# Mutations in a minibinder against the ATP synthase epsilon chain

The target is the ATP synthase epsilon chain.

Target sequence: MKRAMAKSFKLEVITPERLFYEGEVEMVIVRTKLGYEGFMADHAWAVKLLDTGILRIKEAGAKDFKIASITGGFIDVADMVVVFTDAAEWPEEIDVERQKRKIKEAEERIKRAKQGTSELQLAQISLNKALNRMKVRSYYENRK

Starting binder sequence: MTEEELLRLARRLLRRVAKEKGLSDEEADRIFEEFQAEVKKITDDPKEHYSLFLAEIAARFKS

Folding the sequences together gives this model.
């Protein structure tokens, strides 16, 4: 008995540095305030705020999910799906020692920043990016 | 990505979020222009502009 083919949709993941991902996918999983949510073809149109977490992508025809770090942002679900994020990294791109240094640097910036300022906000964003990258790298290493 | 491309994407996102809150595209564009003026006072780095825009849009989404 042949398996019914899953419907697919176009996904883009966009960061300031690059178009991180573009492809046809069956599912994308992101973290929202309600926890991890999956989106498939024919999902109702929506815009949702994302928390820092793991992006999971099931490409059309694929058996397994690809994983990446994303640091918050938005998911815009329409005819296609667009993830807007401040930063995204594949596990293979994450250099643990560099992230440890970035954590220290961000912590120093937080110490010096005034409450309620954009400088504090930027420093906190930098810290969250580095911490999430460490988490994603750990998950990748544990899957070996 | 160029600063122009980043700003276009940020404006598009703000319009989508504003629509969820019952605001027109014109109101969203006015908010965008006001915030653009503010972020330029803070930093010249286009990537930081994008990050600050995402944070501002998130704050408005929550309100």

Every structure and effect on binding described here is a computed estimate, and none has been measured.

## 1. Position 58

The first candidate changes the binder's A to W at position 58, and the predicted effect is negative. A58, in helix 3, rests against the target's F74, whereas the mutant cannot be placed reliably on the target. The indole ring probably needs more room than the methyl group leaves. The starting design remains the baseline.

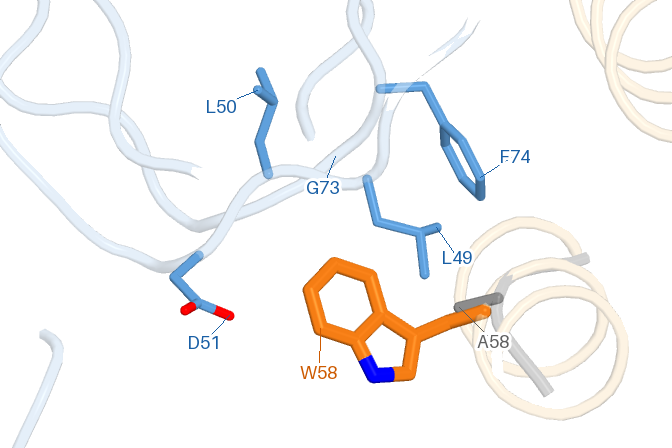
A to W at position 58, with the old side chain in gray, the new one in orange and target residues, including L49 and F74, in blue. In every panel, a dashed line is a polar contact in that particular model; a bond that most other predictions lack is treated as absent in the text.

## 2. Position 13

Changing L to A at position 13 gives a large predicted loss. From helix 1, L13 reaches the target's aromatic F74 and F84. With alanine, the binding mode becomes uncertain, plausibly because the shorter side chain leaves a hydrophobic gap beside these rings. Leucine stays.

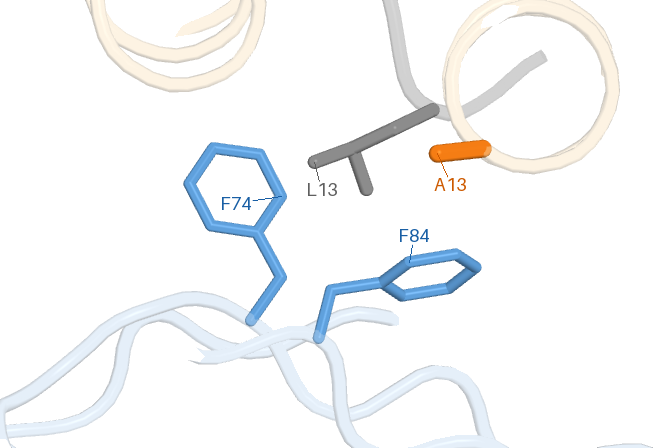
L to A at position 13, beside target F74 and F84.

## 3. Position 48

With E to D at position 48, the prediction is essentially unchanged. E48, in helix 3, has no persistent partner on the target. Aspartate keeps the negative charge and touches target L122, but this new contact brings no evident benefit, and the baseline keeps E48.

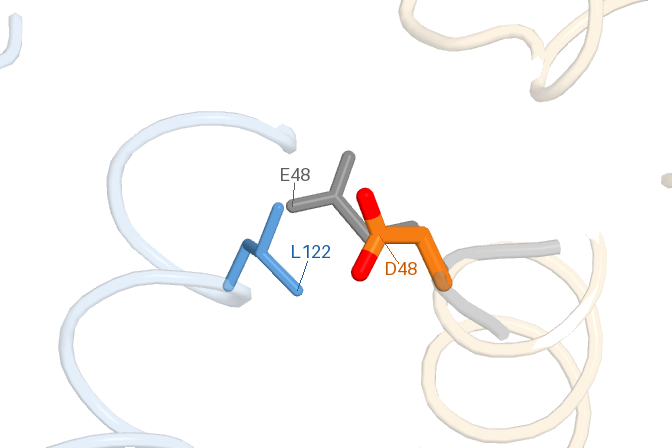
E to D at position 48, near target L122.

## 4. Positions 20, 54 and 61

This candidate combines E to M at position 20, L to N at position 54 and F to L at position 61, and comes out behind in the prediction. In the baseline, E20 grazes target V47, L54 lies against target T85, and F61 covers target V47, L49 and F74. No dependable arrangement emerges for the mutant. A polar residue at 54 or a smaller one at 61 could reduce hydrophobic packing, but the effects cannot be separated. None is kept.

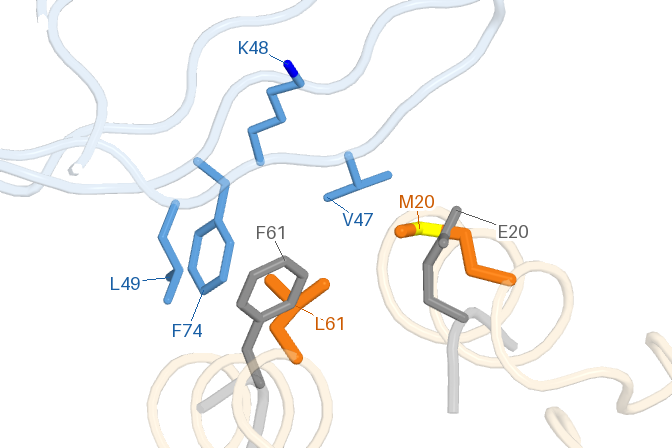
F to L at position 61 and E to M at position 20, with target V47, L49 and F74.

## 5. Positions 9, 20 and 50

With L to Q at position 9, E to Q at position 20 and Y to F at position 50, the modelled interaction gets stronger. In helix 1, Q9 preserves leucine's contacts with target I14 and F84. Q20 settles against target V47 and hydrogen-bonds to its backbone, which an amide can do as either donor or acceptor. In helix 3, F50 lacks tyrosine's hydroxyl and reaches target F84 as well as P16.

Elsewhere, binder V17 gains target V47 and binder L54 gains target F84, while binder F61 leaves target L49 and F74 and binder K62 leaves L49. No single mutation can be credited, and all three enter the new baseline.

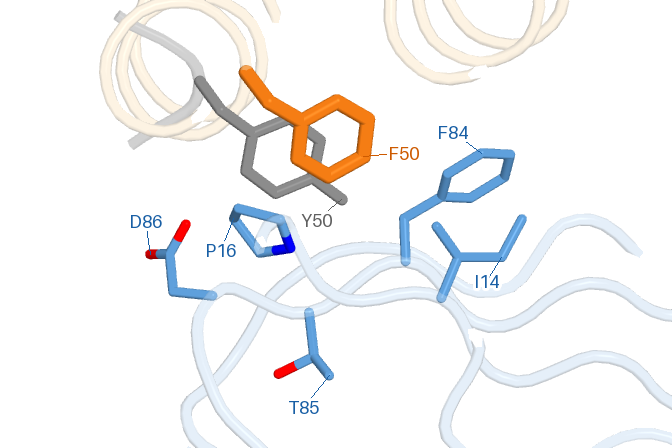
Y to F at position 50, among target residues including I14, P16 and F84.

## 6. Position 47

Replacing K with S at position 47 is expected to hurt. The binder's K47, in helix 3, lies along target P16 and E17 and forms a salt bridge with E17. Short, neutral serine keeps only P16. Binder F61 regains target L49 and F74, and binder V17 loses target V47, but the missing reach and charge are the likeliest explanation. Lysine is retained.

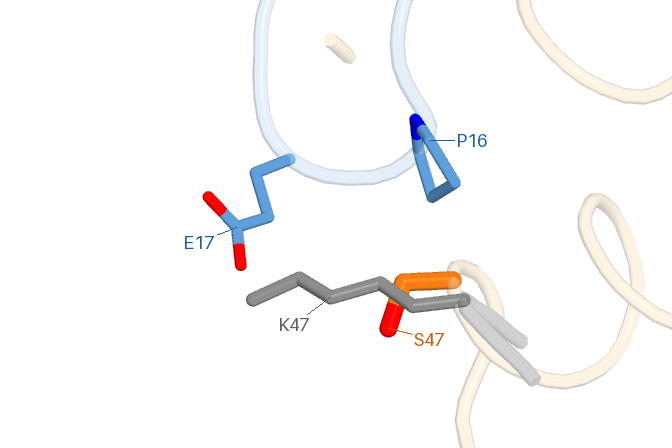
K to S at position 47, beside target P16 and E17.

## 7. Position 19

The mutation of K to A at position 19 yields a predicted gain. Neither residue at this helix 1 position has lasting contact with the target, so the contacts offer no explanation. Alanine favors helices and may steady the binder's own fold. A19 joins the baseline.

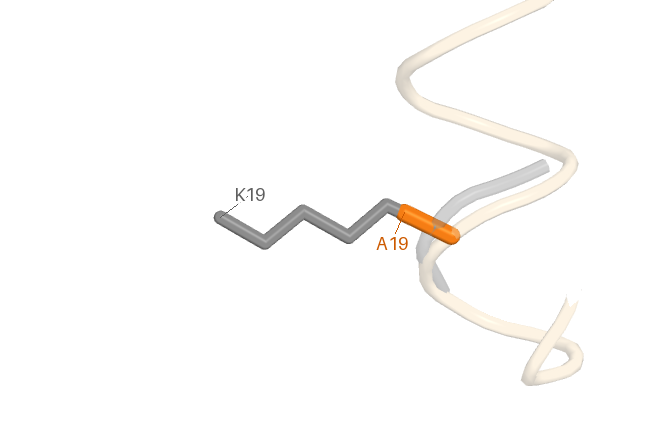
K to A at position 19, with no target residue close enough to be drawn.

## 8. Position 17

A change of V to I at position 17 makes the modelled interaction much weaker. Both side chains extend from helix 1 to target V47 and F74, and the only contact lost is between binder A58 and target F74. That hardly accounts for so large an effect, although the extra carbon may strain a snug fit. The baseline keeps valine.

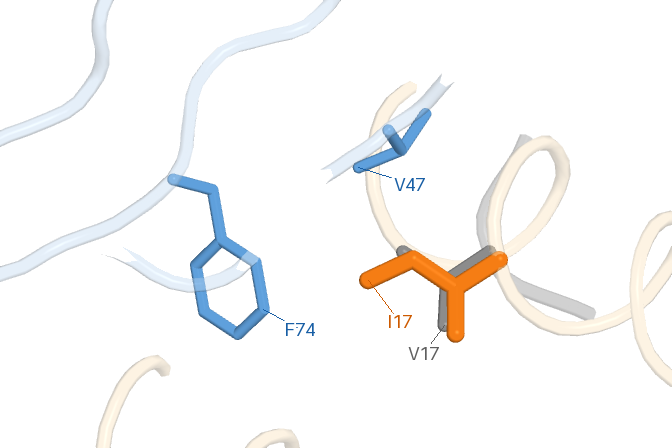
V to I at position 17, against target V47 and F74.

## 9. Position 57

The candidate carrying I to M at position 57 falls behind in the prediction. Methionine in helix 3 meets target F74 just as isoleucine does. Binder F61 even recovers target L49 and F74, and binder K62 recovers L49, so the contacts do not explain the loss. A flexible chain may fill this space less well than a branched one. I57 stays.

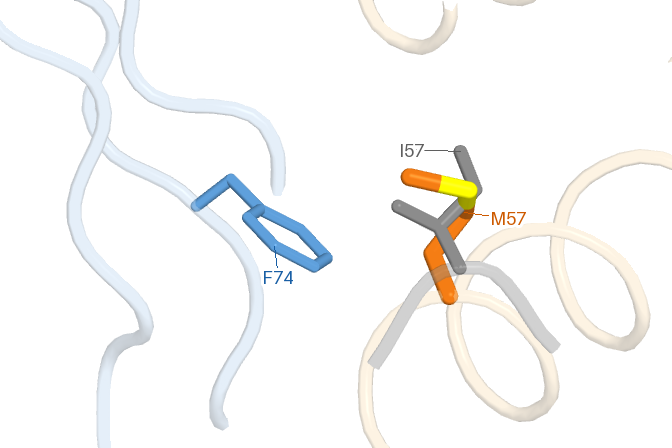
I to M at position 57, next to target F74.

## 10. Positions 6, 13 and 47

Together, L to M at position 6, L to Y at position 13 and K to R at position 47 have a strongly negative predicted effect. In the baseline, L6 touches target P16, L13 meets target F74 and F84, and K47 pairs with target E17. The mutant's position on the target is unresolved. Methionine and arginine preserve the general chemistry, which makes the bulky, hydroxyl-bearing tyrosine a plausible but unproven cause. All three are dropped.

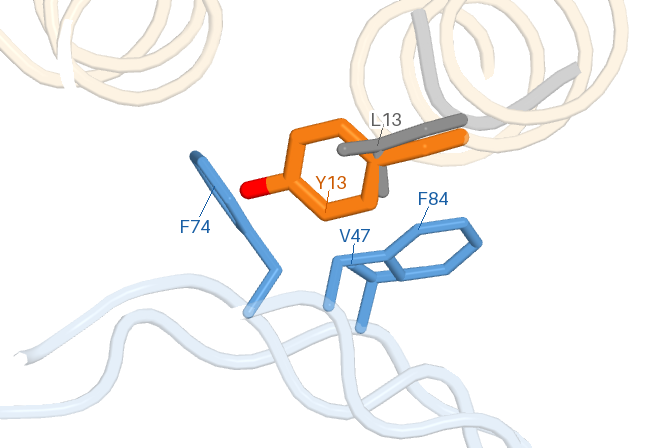
L to Y at position 13, with the variant laid onto the earlier design's pose near target V47, F74 and F84.

## 11. Position 54

Substituting L to F at position 54 is expected to hurt considerably. L54 now sits against target F74, F84 and T85, and phenylalanine leaves the complex without a trustworthy geometry. Both residues are hydrophobic, so shape is the probable difficulty: a broad, rigid ring may not fit where leucine does. Leucine is kept.

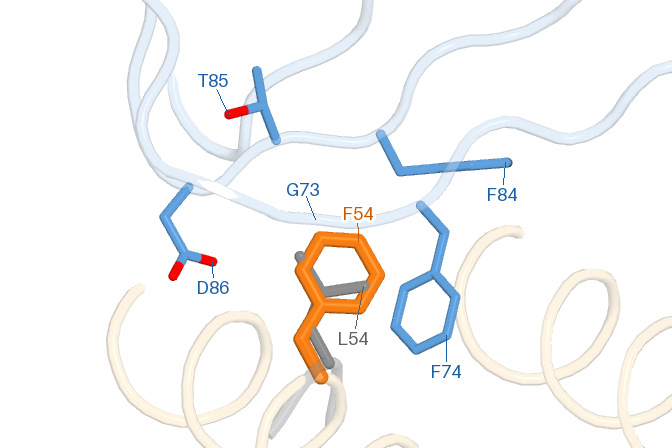
L to F at position 54, among target residues including F74, F84 and T85.

## 12. Position 58

With A to F at position 58, the candidate comes out far behind in the prediction. Alanine contacts target F74, but phenylalanine, like tryptophan earlier, gives no convincing placement. The two results suggest that helix 3 passes too close to the target here to admit an aromatic ring. A58 remains.

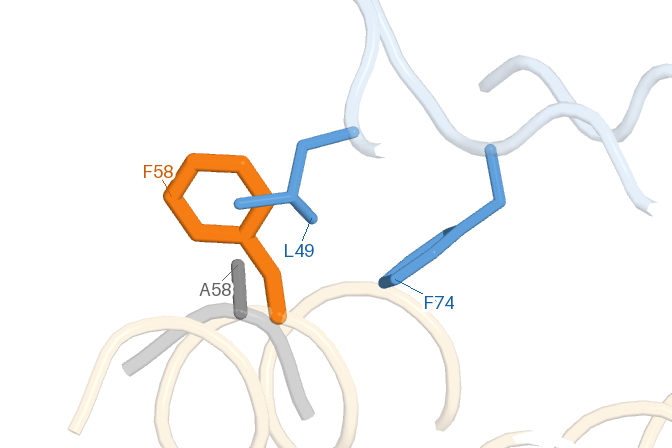
A to F at position 58, near target L49 and F74.

## 13. Positions 16, 20 and 47

Combining R to L at position 16, Q to N at position 20 and K to V at position 47 produces a large predicted loss. Baseline R16 lies against target V47 and D76, forms a salt bridge with D76 and hydrogen-bonds to the backbone of target V77. Leucine can make neither polar interaction. Asparagine may be too short for Q20's bond to the target V47 backbone, and valine cannot replace K47's charge pairing with target E17. The binding mode is left in doubt, with no way to apportion the loss, and the baseline stands.

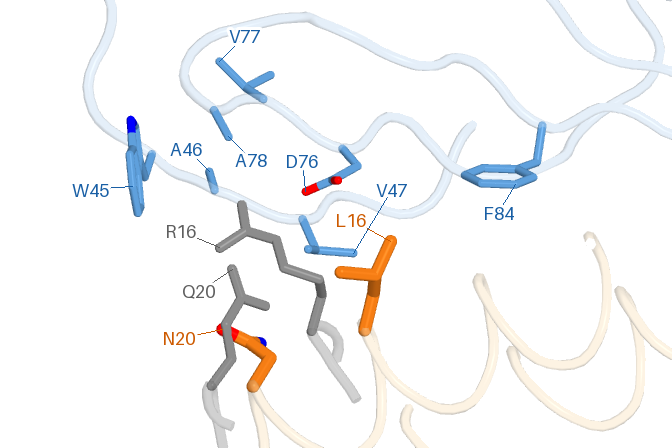
R to L at position 16 and Q to N at position 20, with target residues including V47, D76 and V77.

## 14. Positions 1, 47 and 54

For M to Q at position 1, K to Y at position 47 and L to K at position 54, the modelled interaction is far weaker. M1, in the N-terminal loop, normally rests on target I14 and R18, but this candidate cannot be positioned with any certainty. Tyrosine removes the charge facing target E17, while lysine at 54 introduces one beside target F74 and F84, where burial would probably be costly. Any of the three could contribute, and none is carried forward.

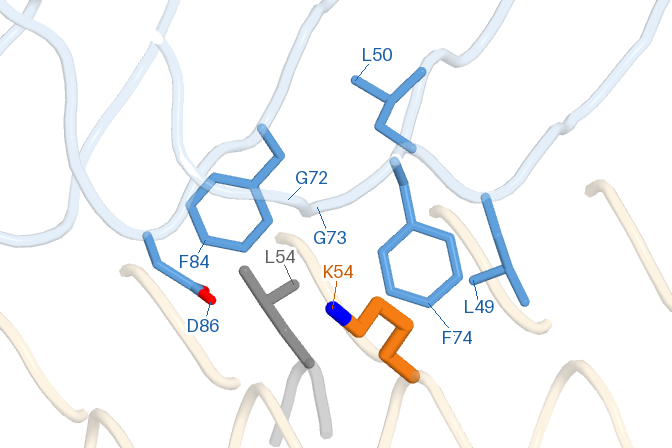
L to K at position 54, near target residues including F74, F84 and D86.

## 15. Position 62

Changing K to F at position 62 brings a large predicted gain. In the baseline, K62 lies in the loop after helix 3 and has no stable hold on the target. F62 lies against target L49 and F74, while binder V17 and A58 lose contact with F74. The ring presumably covers this hydrophobic patch better, and the loop may give it room that positions 54 and 58 lack. This candidate becomes the baseline.

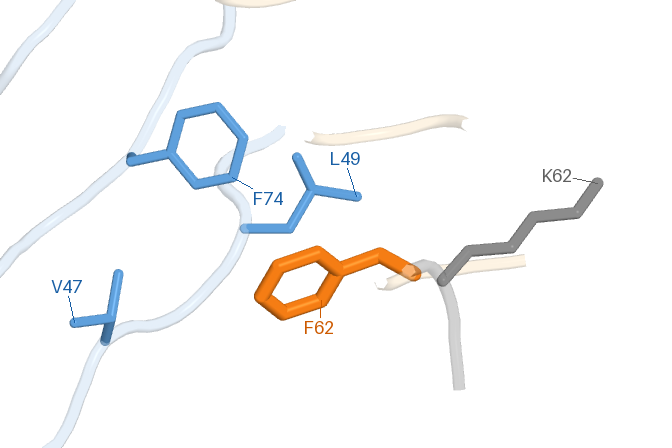
K to F at position 62, with target V47, L49 and F74.

## 16. Position 55

The predicted effect of A to P at position 55 is negative. Neither residue makes sustained contact with the target. Proline lacks the backbone NH needed for helical hydrogen bonding, so it probably distorts helix 3 next to the interface residue L54. Alanine is retained.

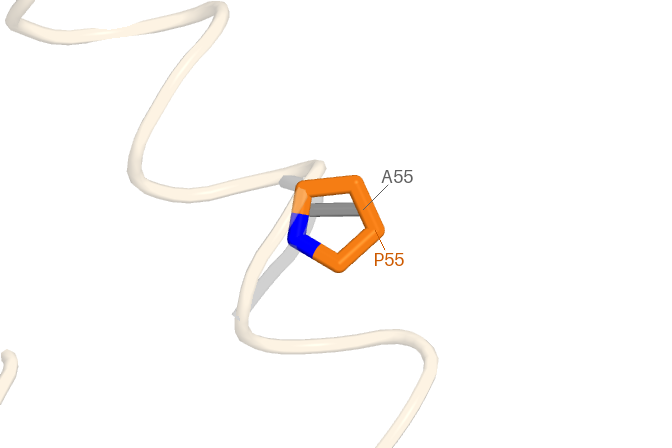
A to P at position 55, with no target residue near enough to be drawn.

## 17. Position 51

Exchanging S to T at position 51 is about neutral in the prediction. S51, in helix 3, hydrogen-bonds to target D86. Threonine trades that bond for packing against target D86 and I125, and the two effects may roughly cancel. The baseline keeps serine.

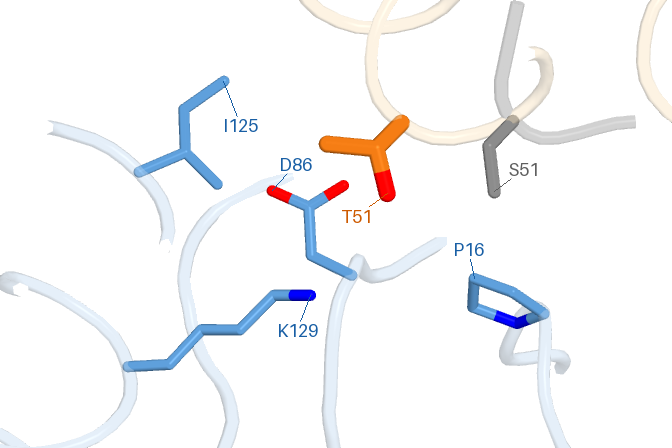
S to T at position 51, near target residues including D86 and I125.

## The final design and what the target favors

The best design is candidate 15, which comes out far ahead of the start in the prediction and has a confidently modelled interface. It carries L to Q at position 9, K to A at position 19, E to Q at position 20, Y to F at position 50 and K to F at position 62.

Final binder sequence: MTEEELLRQARRLLRRVAAQKGLSDEEADRIFEEFQAEVKKITDDPKEHFSLFLAEIAARFFS

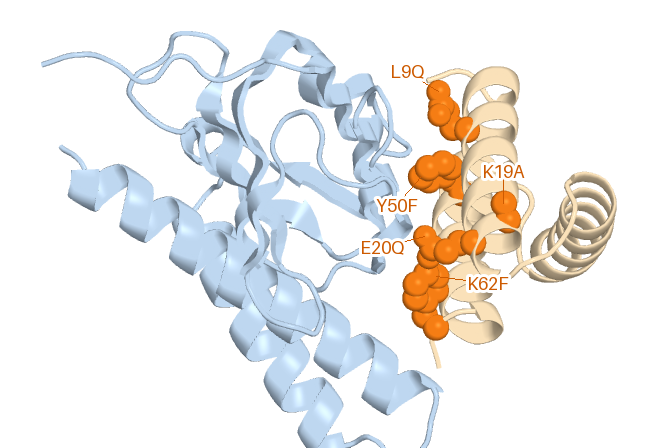
The final complex, with the target in pale blue, the binder in pale orange and side chains that differ from the start as orange spheres.

The predictions favor closely fitted hydrophobic side chains over the target's strand residues V47, L49, F74 and F84. Binder L13, V17, L54 and I57 supply aliphatic packing, and F62 adds a ring over target L49 and F74. Binder F50 spans target P16 and F84, with M1, L6 and Q9 covering the adjoining surface around target I14 and P16.

Around this center, the favored design places polar groups with suitable reach: binder R16 at target D76 and the V77 backbone, Q20 at the target V47 backbone, and S51 at target D86, where threonine does about as well. Lysine is preferred to serine at binder position 47, beside target P16 and E17, although its salt bridge is absent from the final model. Away from the interface, alanine is favored at binder positions 19 and 55.

The predictions argue against aromatic rings at binder positions 54 and 58, alanine at 13 and proline at 55. Even isoleucine at 17 and methionine at 57 are disfavored, so shape appears to matter here as well as hydrophobicity.